# Substitutions in a minibinder against a GGDEF domain-containing protein

Our target was a GGDEF domain-containing protein from Burkholderiaceae, possibly just one domain of it: GVGAVAGWPRMSCAAPRPITMMIDVDHFKAYNDHYGHPDGDAALQAVARCIQANLRRPGDLAARYGGEEFCVVLPGSDLDSANVVAETIRRAILVLNIPHARSASTALTVSIGAASGTPASSGEPRAATLTKAADAQLYRAKTSGRNRTMP

Our starting point was this 69-residue minibinder: MNFEGFTSKEALAFILFFYDYSDDEKEQKEYLKDLIELNKDISKEEVIEFLKKNSKDGKLLKEYKEEVK

Modelled complex:
Amino acid sequence: GVGAVAGWPRMSCAAPRPITMMIDVDHFKAYNDHYGHPDGDAALQAVARCIQANLRRPGDLAARYGGEEFCVVLPGSDLDSANVVAETIRRAILVLNIPHARSASTALTVSIGAASGTPASSGEPRAATLTKAADAQLYRAKTSGRNRTMP
Amino acid sequence: MNFEGFTSKEALAFILFFYDYSDDEKEQKEYLKDLIELNKDISKEEVIEFLKKNSKDGKLLKEYKEEVK
């Protein structure tokens, strides 16, 4: 039976690798160029609070991963649930209605990539594998028009 | 990593998760540096209490205590 595997931690063999979301603020350089860096910093703080406010489970984690990039880890979720969370976050950021004069949508938006962590290759640090596939999905979201979640 | 816009407890949880997930000593040293940087915003005692409660094997707790002596 599926649940009868002896000798392994209850979560490690049956549980999928954590789902990660990589989130990037669309056209942020242009935002800063137009509004100035103090307004850019305020926008990033608003996005950070919005992301955290929309995480549903106690073990869900978020941080700013780069200058305008955020990382979310959802250890207890599958990809379908993670996509629901990602879309909730993307829409919540739209609802903030932060003006962005240099965006076609006239409001500040984010692009999101979600994926399961991957197995580490030889010589690859394991923690780097948590974000690798999600970052590839983020690239796809950005190149297919931004303001969307991939897959 | 940058935790501006997040609380110290949110940052602690994120750092601990990545430290515990890592199997690379160089990566783990970087996460320890991130944790030390948080001492600007959160006391050593609070970090120690968080790690006692949440660290799986106590390794980050031991390393943190050594660094903040």

The site was a set of target strands bearing Leu61, Ala62, Ala63, Phe70, Cys71 and Val73. On one side stood a helix with Ala48, Arg49 and Gln52, and on the other a helix with Arg126, Ala127 and Leu130. The binder laid its N-terminal loop and first helix across this surface, with the following loop and second helix near the target's Pro125.

Everything here, structures and outcomes alike, came from computation, and nothing was measured at the bench. A script chose the substitutions, and each trial was built on and compared with the best design so far, the current lead.

## Trial 1: Glu4Arg and Phe18Met

The predicted consequence of Glu4Arg with Phe18Met was strengthened binding. In the binder's N-terminal loop, Glu4 had formed a salt bridge with the target's Arg64, whereas arginine lay against the target's Gln45. In the first helix, Phe18 had touched the target's Val73 and Leu130, and methionine kept only Leu130. The binder's Met1 also found the target's Tyr65.

A flexible methionine may have fitted more easily than a rigid ring, but the contacts offered no clear explanation, and we could not divide the credit. Both substitutions were carried forward as the current lead.

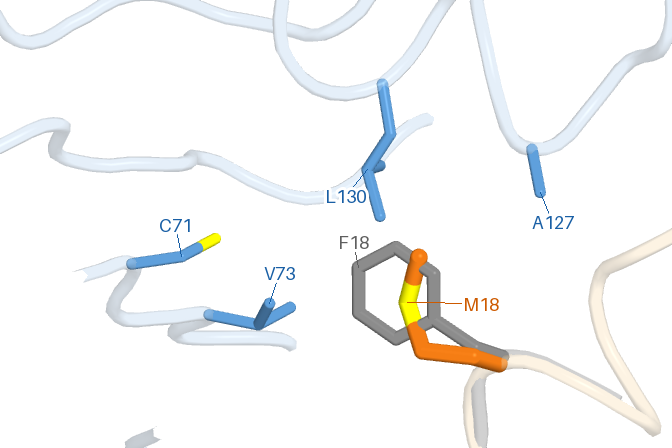
Phe18Met, with the old side chain in gray, the new one in orange, and the target's Cys71, Val73, Ala127 and Leu130 in blue. Dashes in these pictures mark polar contacts in a single prediction; only those that persist from model to model count as bonds in the text.

## Trial 2: Ser22Leu

For Ser22Leu, predicted binding to the target was much lower. Ser22, in the loop after the binder's first helix, had only grazed the target's Ala127. Leucine pressed against both Ala127 and Arg126, so the added contact did not explain the loss. Perhaps a bulky side chain crowded this edge or disturbed the turn. We kept serine.

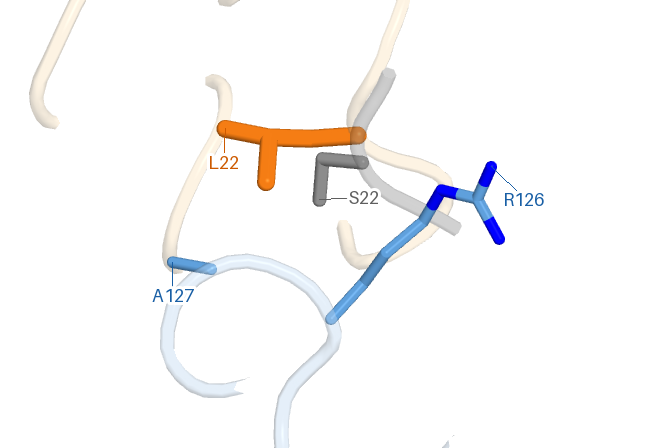
Ser22Leu beside the target's Arg126 and Ala127.

## Trial 3: Phe3Leu and Asp23Leu

Binding-wise, the variant with Phe3Leu and Asp23Leu was predicted to be severely impaired. The binder's Phe3 had rested on the target's Ala63. At the other end of the interface, its loop residue Asp23 had leaned on the target's Arg126 and hydrogen-bonded to that residue's backbone.

The variant could not be placed reliably, so we had no new contacts to read. Leucine offers neither a flat ring nor a hydrogen-bonding side chain, and either loss could have mattered. The current lead stayed.

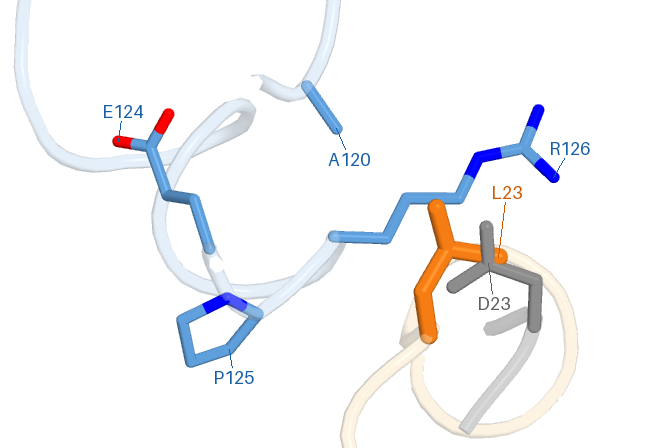
Asp23Leu with the target's Glu124, Pro125 and Arg126.

## Trial 4: Phe17Glu and Asp23Lys

Phe17Glu together with Asp23Lys greatly weakened predicted binding. From the binder's first helix, Phe17 had covered the target's Leu61, Val73 and Pro75, while Asp23 had held the backbone of the target's Arg126.

No dependable binding arrangement emerged. Glutamate would put a charge on a greasy patch, where shedding water is costly, and lysine would bring positive charge toward an arginine. Both were plausible causes, and neither was carried forward.

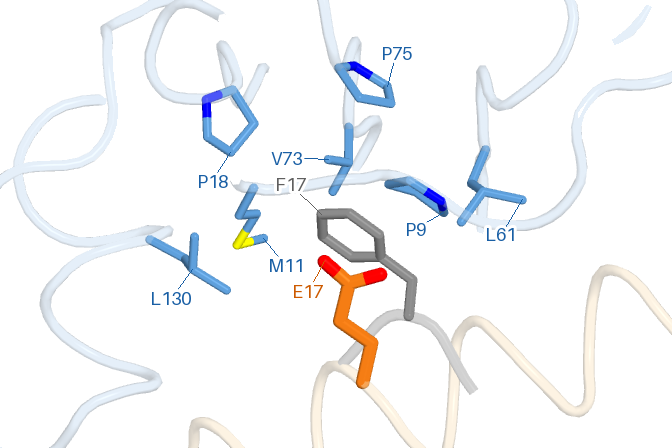
Phe17Glu among the target's Pro18, Leu61, Val73 and Pro75.

## Trial 5: Arg4Lys and Tyr21Glu

For Arg4Lys with Tyr21Glu, predicted binding was lower. Lysine at binder position 4 met the target's Gln45 just as arginine had. Tyr21, at the end of the binder's first helix, had nestled among the target's Pro18, Arg126, Ala127 and Leu130. Glutamate retained Leu130 and formed salt bridges with the target's Arg17 and Arg126, but let go of Pro18 and Ala127.

The likely lesson was that exposed salt bridges did not repay the lost ring packing, although the pairing left that uncertain. We kept the current lead.

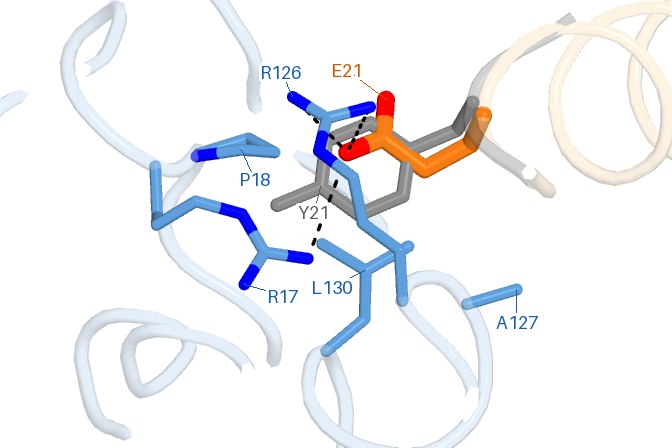
Tyr21Glu with the target's Arg17, Pro18, Arg126, Ala127 and Leu130.

## Trial 6: Glu10Thr and Phe14Leu

In binding terms, the variant with Glu10Thr and Phe14Leu was predicted to be badly impaired. Both positions lay in the binder's first helix. Glu10 had touched the target's Gln52, and Phe14 had spread over the target's Leu61, Ala62, Ala63 and Cys71.

The variant's position on the target was too uncertain to interpret. Leucine may have been too small to cover those strands, or threonine, branched close to the backbone, may have unsettled the helix. We adopted neither.

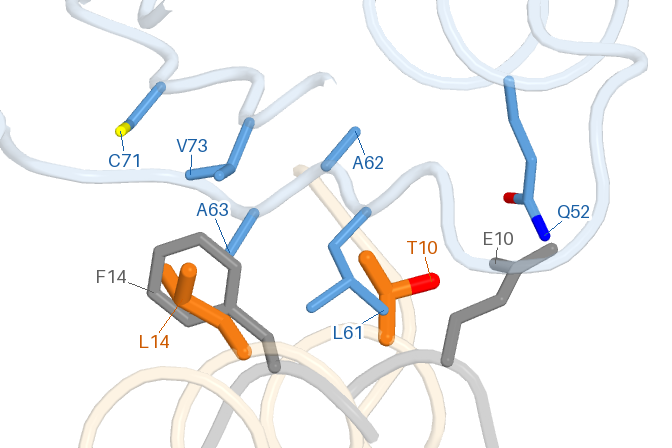
Glu10Thr and Phe14Leu with the target's Gln52, Leu61, Ala62, Ala63 and Cys71.

## Trial 7: Phe14Asn

The computed consequence of Phe14Asn was sharply weakened binding. Here the binder's ring over the target's Leu61, Ala62, Ala63 and Cys71 was the only thing replaced, and that was enough to leave no trustworthy complex. Alongside the leucine trial, this suggested that the patch needed a broad, nonpolar cover, which a small amide could not supply. Phe14 stayed.

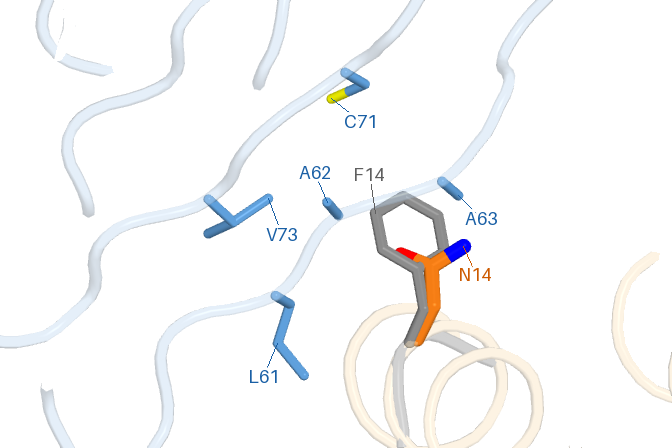
Phe14Asn, with the variant laid onto the earlier design's pose, beside the target's Leu61, Ala62, Ala63, Cys71 and Val73.

## Trial 8: Glu10Asn

For Glu10Asn, predicted binding to the target was much higher. The binder's Glu10 had formed a salt bridge with the target's Arg49 in the starting design, but in the current lead it only rested against the target's Gln52. Asparagine kept that contact and added a hydrogen bond to the backbone of the target's Ala62.

The neighbors tightened too. The binder's Phe6 reached the target's Ile51, and its Thr7 hydrogen-bonded to Gln52 through both backbone and side chain. A short, neutral amide, able to donate hydrogen bonds as glutamate cannot, probably let this region settle against the strand. This variant became the current lead.

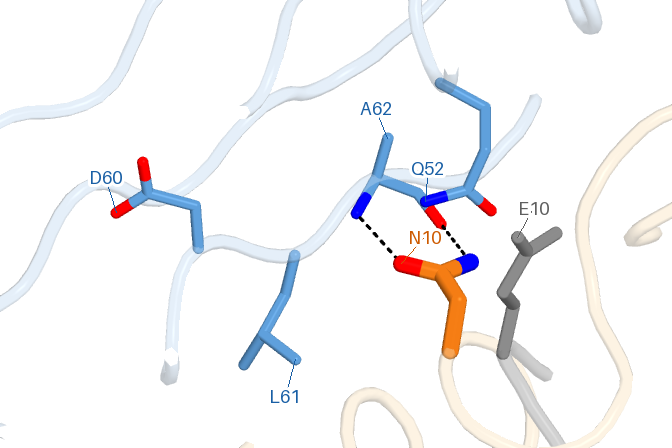
Glu10Asn with the target's Gln52, Asp60, Leu61 and Ala62.

## Trial 9: Phe6Leu

As for binding, the Phe6Leu variant was predicted to be heavily impaired. From the binder's N-terminal loop, Phe6 had filled a pocket between helix and strands, lined by the target's Ala48, Ile51, Gln52, Ala62, Ala63 and Phe70. Leucine lost Ile51 and Phe70. The binder's Met1 also left the target's Tyr65, and its Thr7 lost the side-chain hydrogen bond to Gln52.

Leucine apparently fell short of filling the pocket, loosening the surrounding loop. We retained phenylalanine.

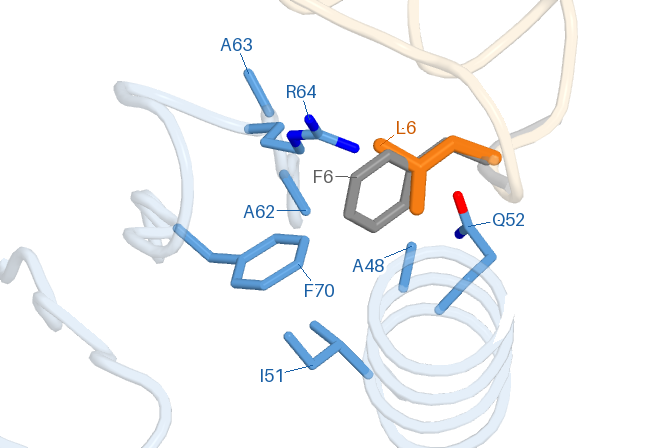
Phe6Leu among the target's Ala48, Ile51, Gln52, Ala62, Ala63 and Phe70.

## Trial 10: Phe6Leu and Tyr21Val

Combining Phe6Leu with Tyr21Val greatly weakened predicted binding. This removed the binder's ring from the pocket by the target's Ile51 and Phe70, along with its ring between the target's Pro18 and Leu130.

With leucine alone we had still seen a defined complex, but now there was no reliable placement. Shrinking a second anchor may have compounded the damage, though Phe6Leu was already very costly by itself. The current lead stood.

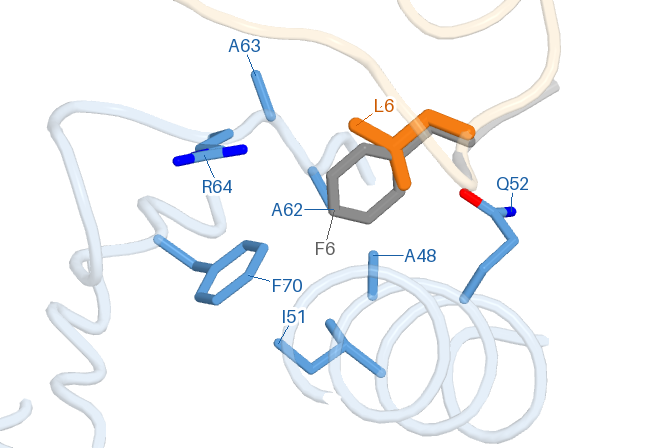
Phe6Leu with the target's Ala48, Ile51, Ala62, Arg64 and Phe70.

## Trial 11: Lys65Glu

For Lys65Glu, predicted binding was essentially steady. This position lay in the binder's fourth helix, and neither side chain made lasting contact with the target, which probably explained why reversing the charge mattered so little. We left lysine in place.

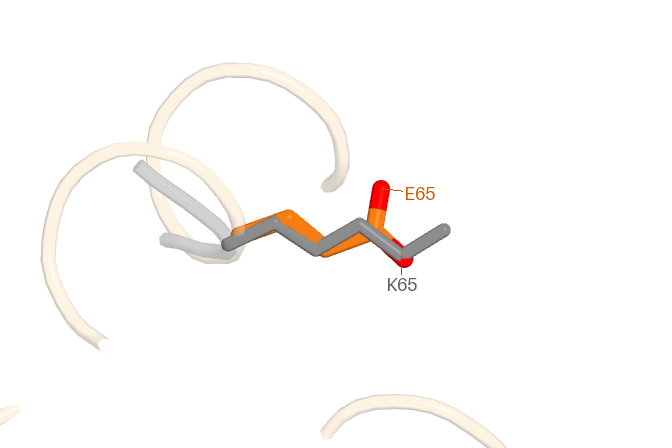
Lys65Glu, with no target residue close enough to be drawn.

## Trial 12: Thr7Ser

Binding-wise, the Thr7Ser variant was predicted to be about unchanged. In the binder's N-terminal loop, serine preserved both the backbone and side-chain hydrogen bonds to the target's Gln52, but gave up threonine's packing against it. Elsewhere, the binder's Phe17 picked up the target's Pro75. The hydroxyl seemed to matter more than the methyl group, and with no clear gain, threonine stayed.

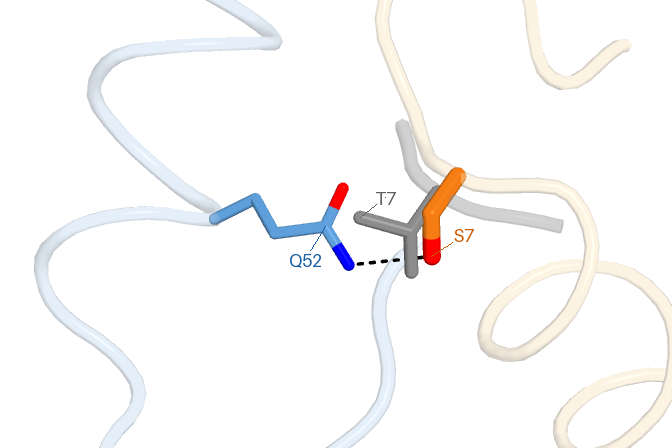
Thr7Ser beside the target's Gln52.

## Trial 13: Ala13Lys and Tyr21Phe

The predicted consequence of Ala13Lys with Tyr21Phe was weakened binding. Ala13, in the binder's first helix, had only brushed the target's Leu61. Lysine lay along it and hydrogen-bonded to the backbone of the target's Pro58. At position 21, phenylalanine reproduced tyrosine's packing and its backbone hydrogen bond to the target's Arg126.

These contacts did not account for the decline. Confining a long, charged side chain might have been costly, or the tyrosine hydroxyl might have helped. We took neither substitution forward.

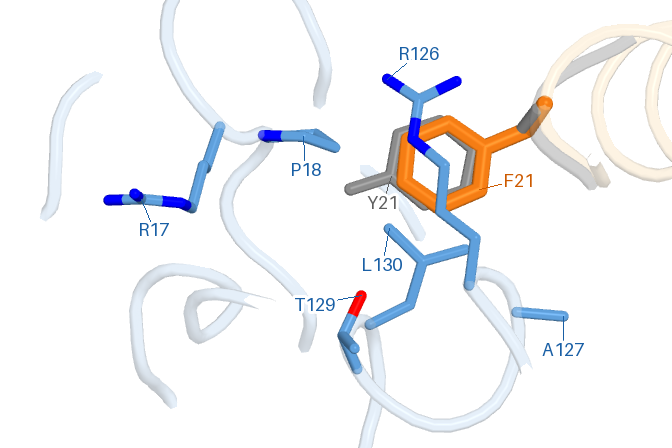
Tyr21Phe with the target's Pro18, Arg126, Ala127 and Leu130.

## Trial 14: Asn10Gln and Asp24Glu

For Asn10Gln with Asp24Glu, predicted binding was far lower. Each lengthened a binder side chain by one carbon. At loop position 24, both acids merely skimmed the target's Pro125. At position 10, glutamine still touched the target's Gln52, but its hydrogen bond went to the backbone of the target's Asp60 instead of Ala62.

Packing was also lost between the binder's Thr7 and Gln52, and both its Met1 and Phe14 left the target's Tyr65. I would suspect that the longer amide shifted the fit, although it was not tested alone. The current lead remained.

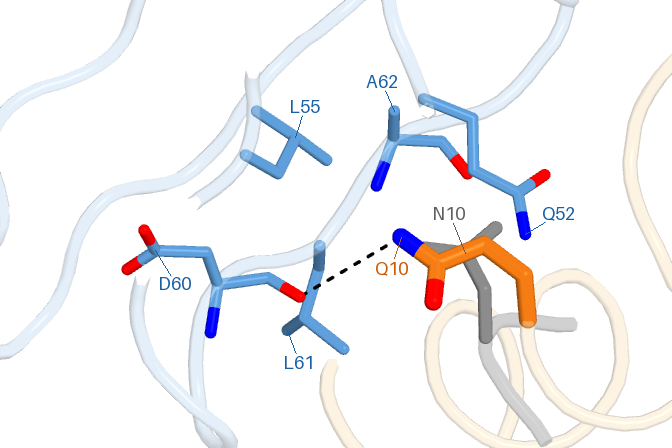
Asn10Gln with the target's Gln52, Asp60, Leu61 and Ala62.

## Trial 15: Met1Phe and Lys56Tyr

In binding terms, the variant with Met1Phe and Lys56Tyr was predicted to be impaired. At the binder's N-terminus, phenylalanine kept methionine's contact with the target's Tyr65 and added Ala63. In a later binder loop, Lys56 had sat near the like-charged Arg10 of the target. Tyrosine packed against that arginine, which also gained a salt bridge from the binder's Asp20.

Meanwhile, however, the binder's Phe14 lost the target's Tyr65 and Val73. Gains at the rim may have come at the expense of the center. Neither substitution was kept.

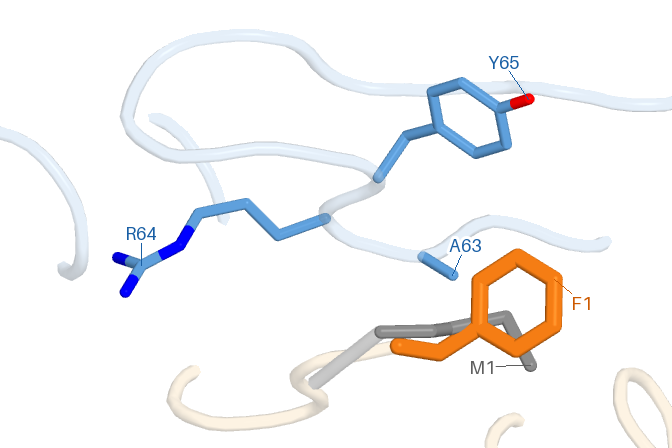
Met1Phe beside the target's Ala63, Arg64 and Tyr65.

## Trial 16: Arg4Glu

Arg4Glu roughly preserved predicted binding. Restoring the binder's original glutamate kept the contact with the target's Gln45 and replaced a like-charge approach to the target's Arg64 with a salt bridge. That pairing was perhaps too exposed to water to count for much.

This hinted that Phe18Met had driven the gain in the first trial, though Asn10 had since changed the background. Arg4 stayed.

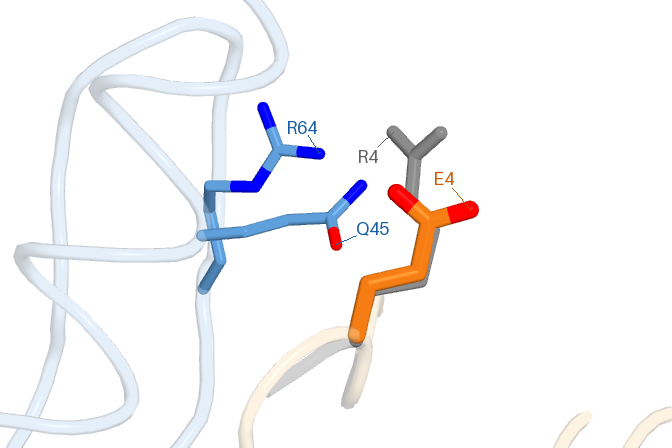
Arg4Glu with the target's Gln45 and Arg64.

## The resulting design

The best design overall came from trial 8 and carried Glu4Arg, Glu10Asn and Phe18Met. Its interface was modelled with confidence, and its predicted binding was far better than that of the starting design.

Its sequence was: MNFRGFTSKNALAFILFMYDYSDDEKEQKEYLKDLIELNKDISKEEVIEFLKKNSKDGKLLKEYKEEVK

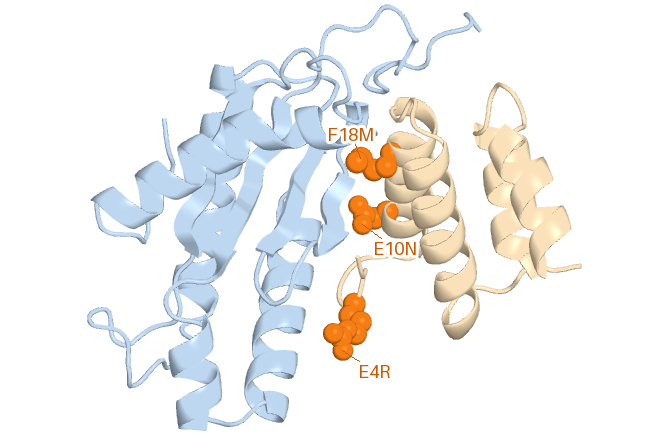
The whole final complex, with the target in pale blue, the binder in pale orange, and side chains that differ from the start as orange spheres.

## What this target wanted from a binder

The predictions favored large aromatic side chains on the target's nonpolar surface. The clearest cases were the binder's Phe6, reaching the target's Ile51 and Phe70, and its Phe14, covering the strands around Leu61, Ala63 and Cys71. The binder's Phe17, over the target's Leu61 and Val73, and Tyr21, between Pro18 and Leu130, appeared to extend that core, though they were changed only in pairs. The same caution applied to the binder's Phe3, Met18 and Asp23.

Beside the core, the predictions favored short polar side chains: asparagine at binder position 10 for the backbone of the target's Ala62, and threonine or serine at position 7 for its Gln52. Charge at binder positions 4 and 65 made little difference.

They argued against shrinking the aromatic anchors or making them polar, against a bulky leucine at binder position 22, and probably against a longer side chain at position 10. Extra contacts and salt bridges at the rim were no guarantee of stronger predicted binding.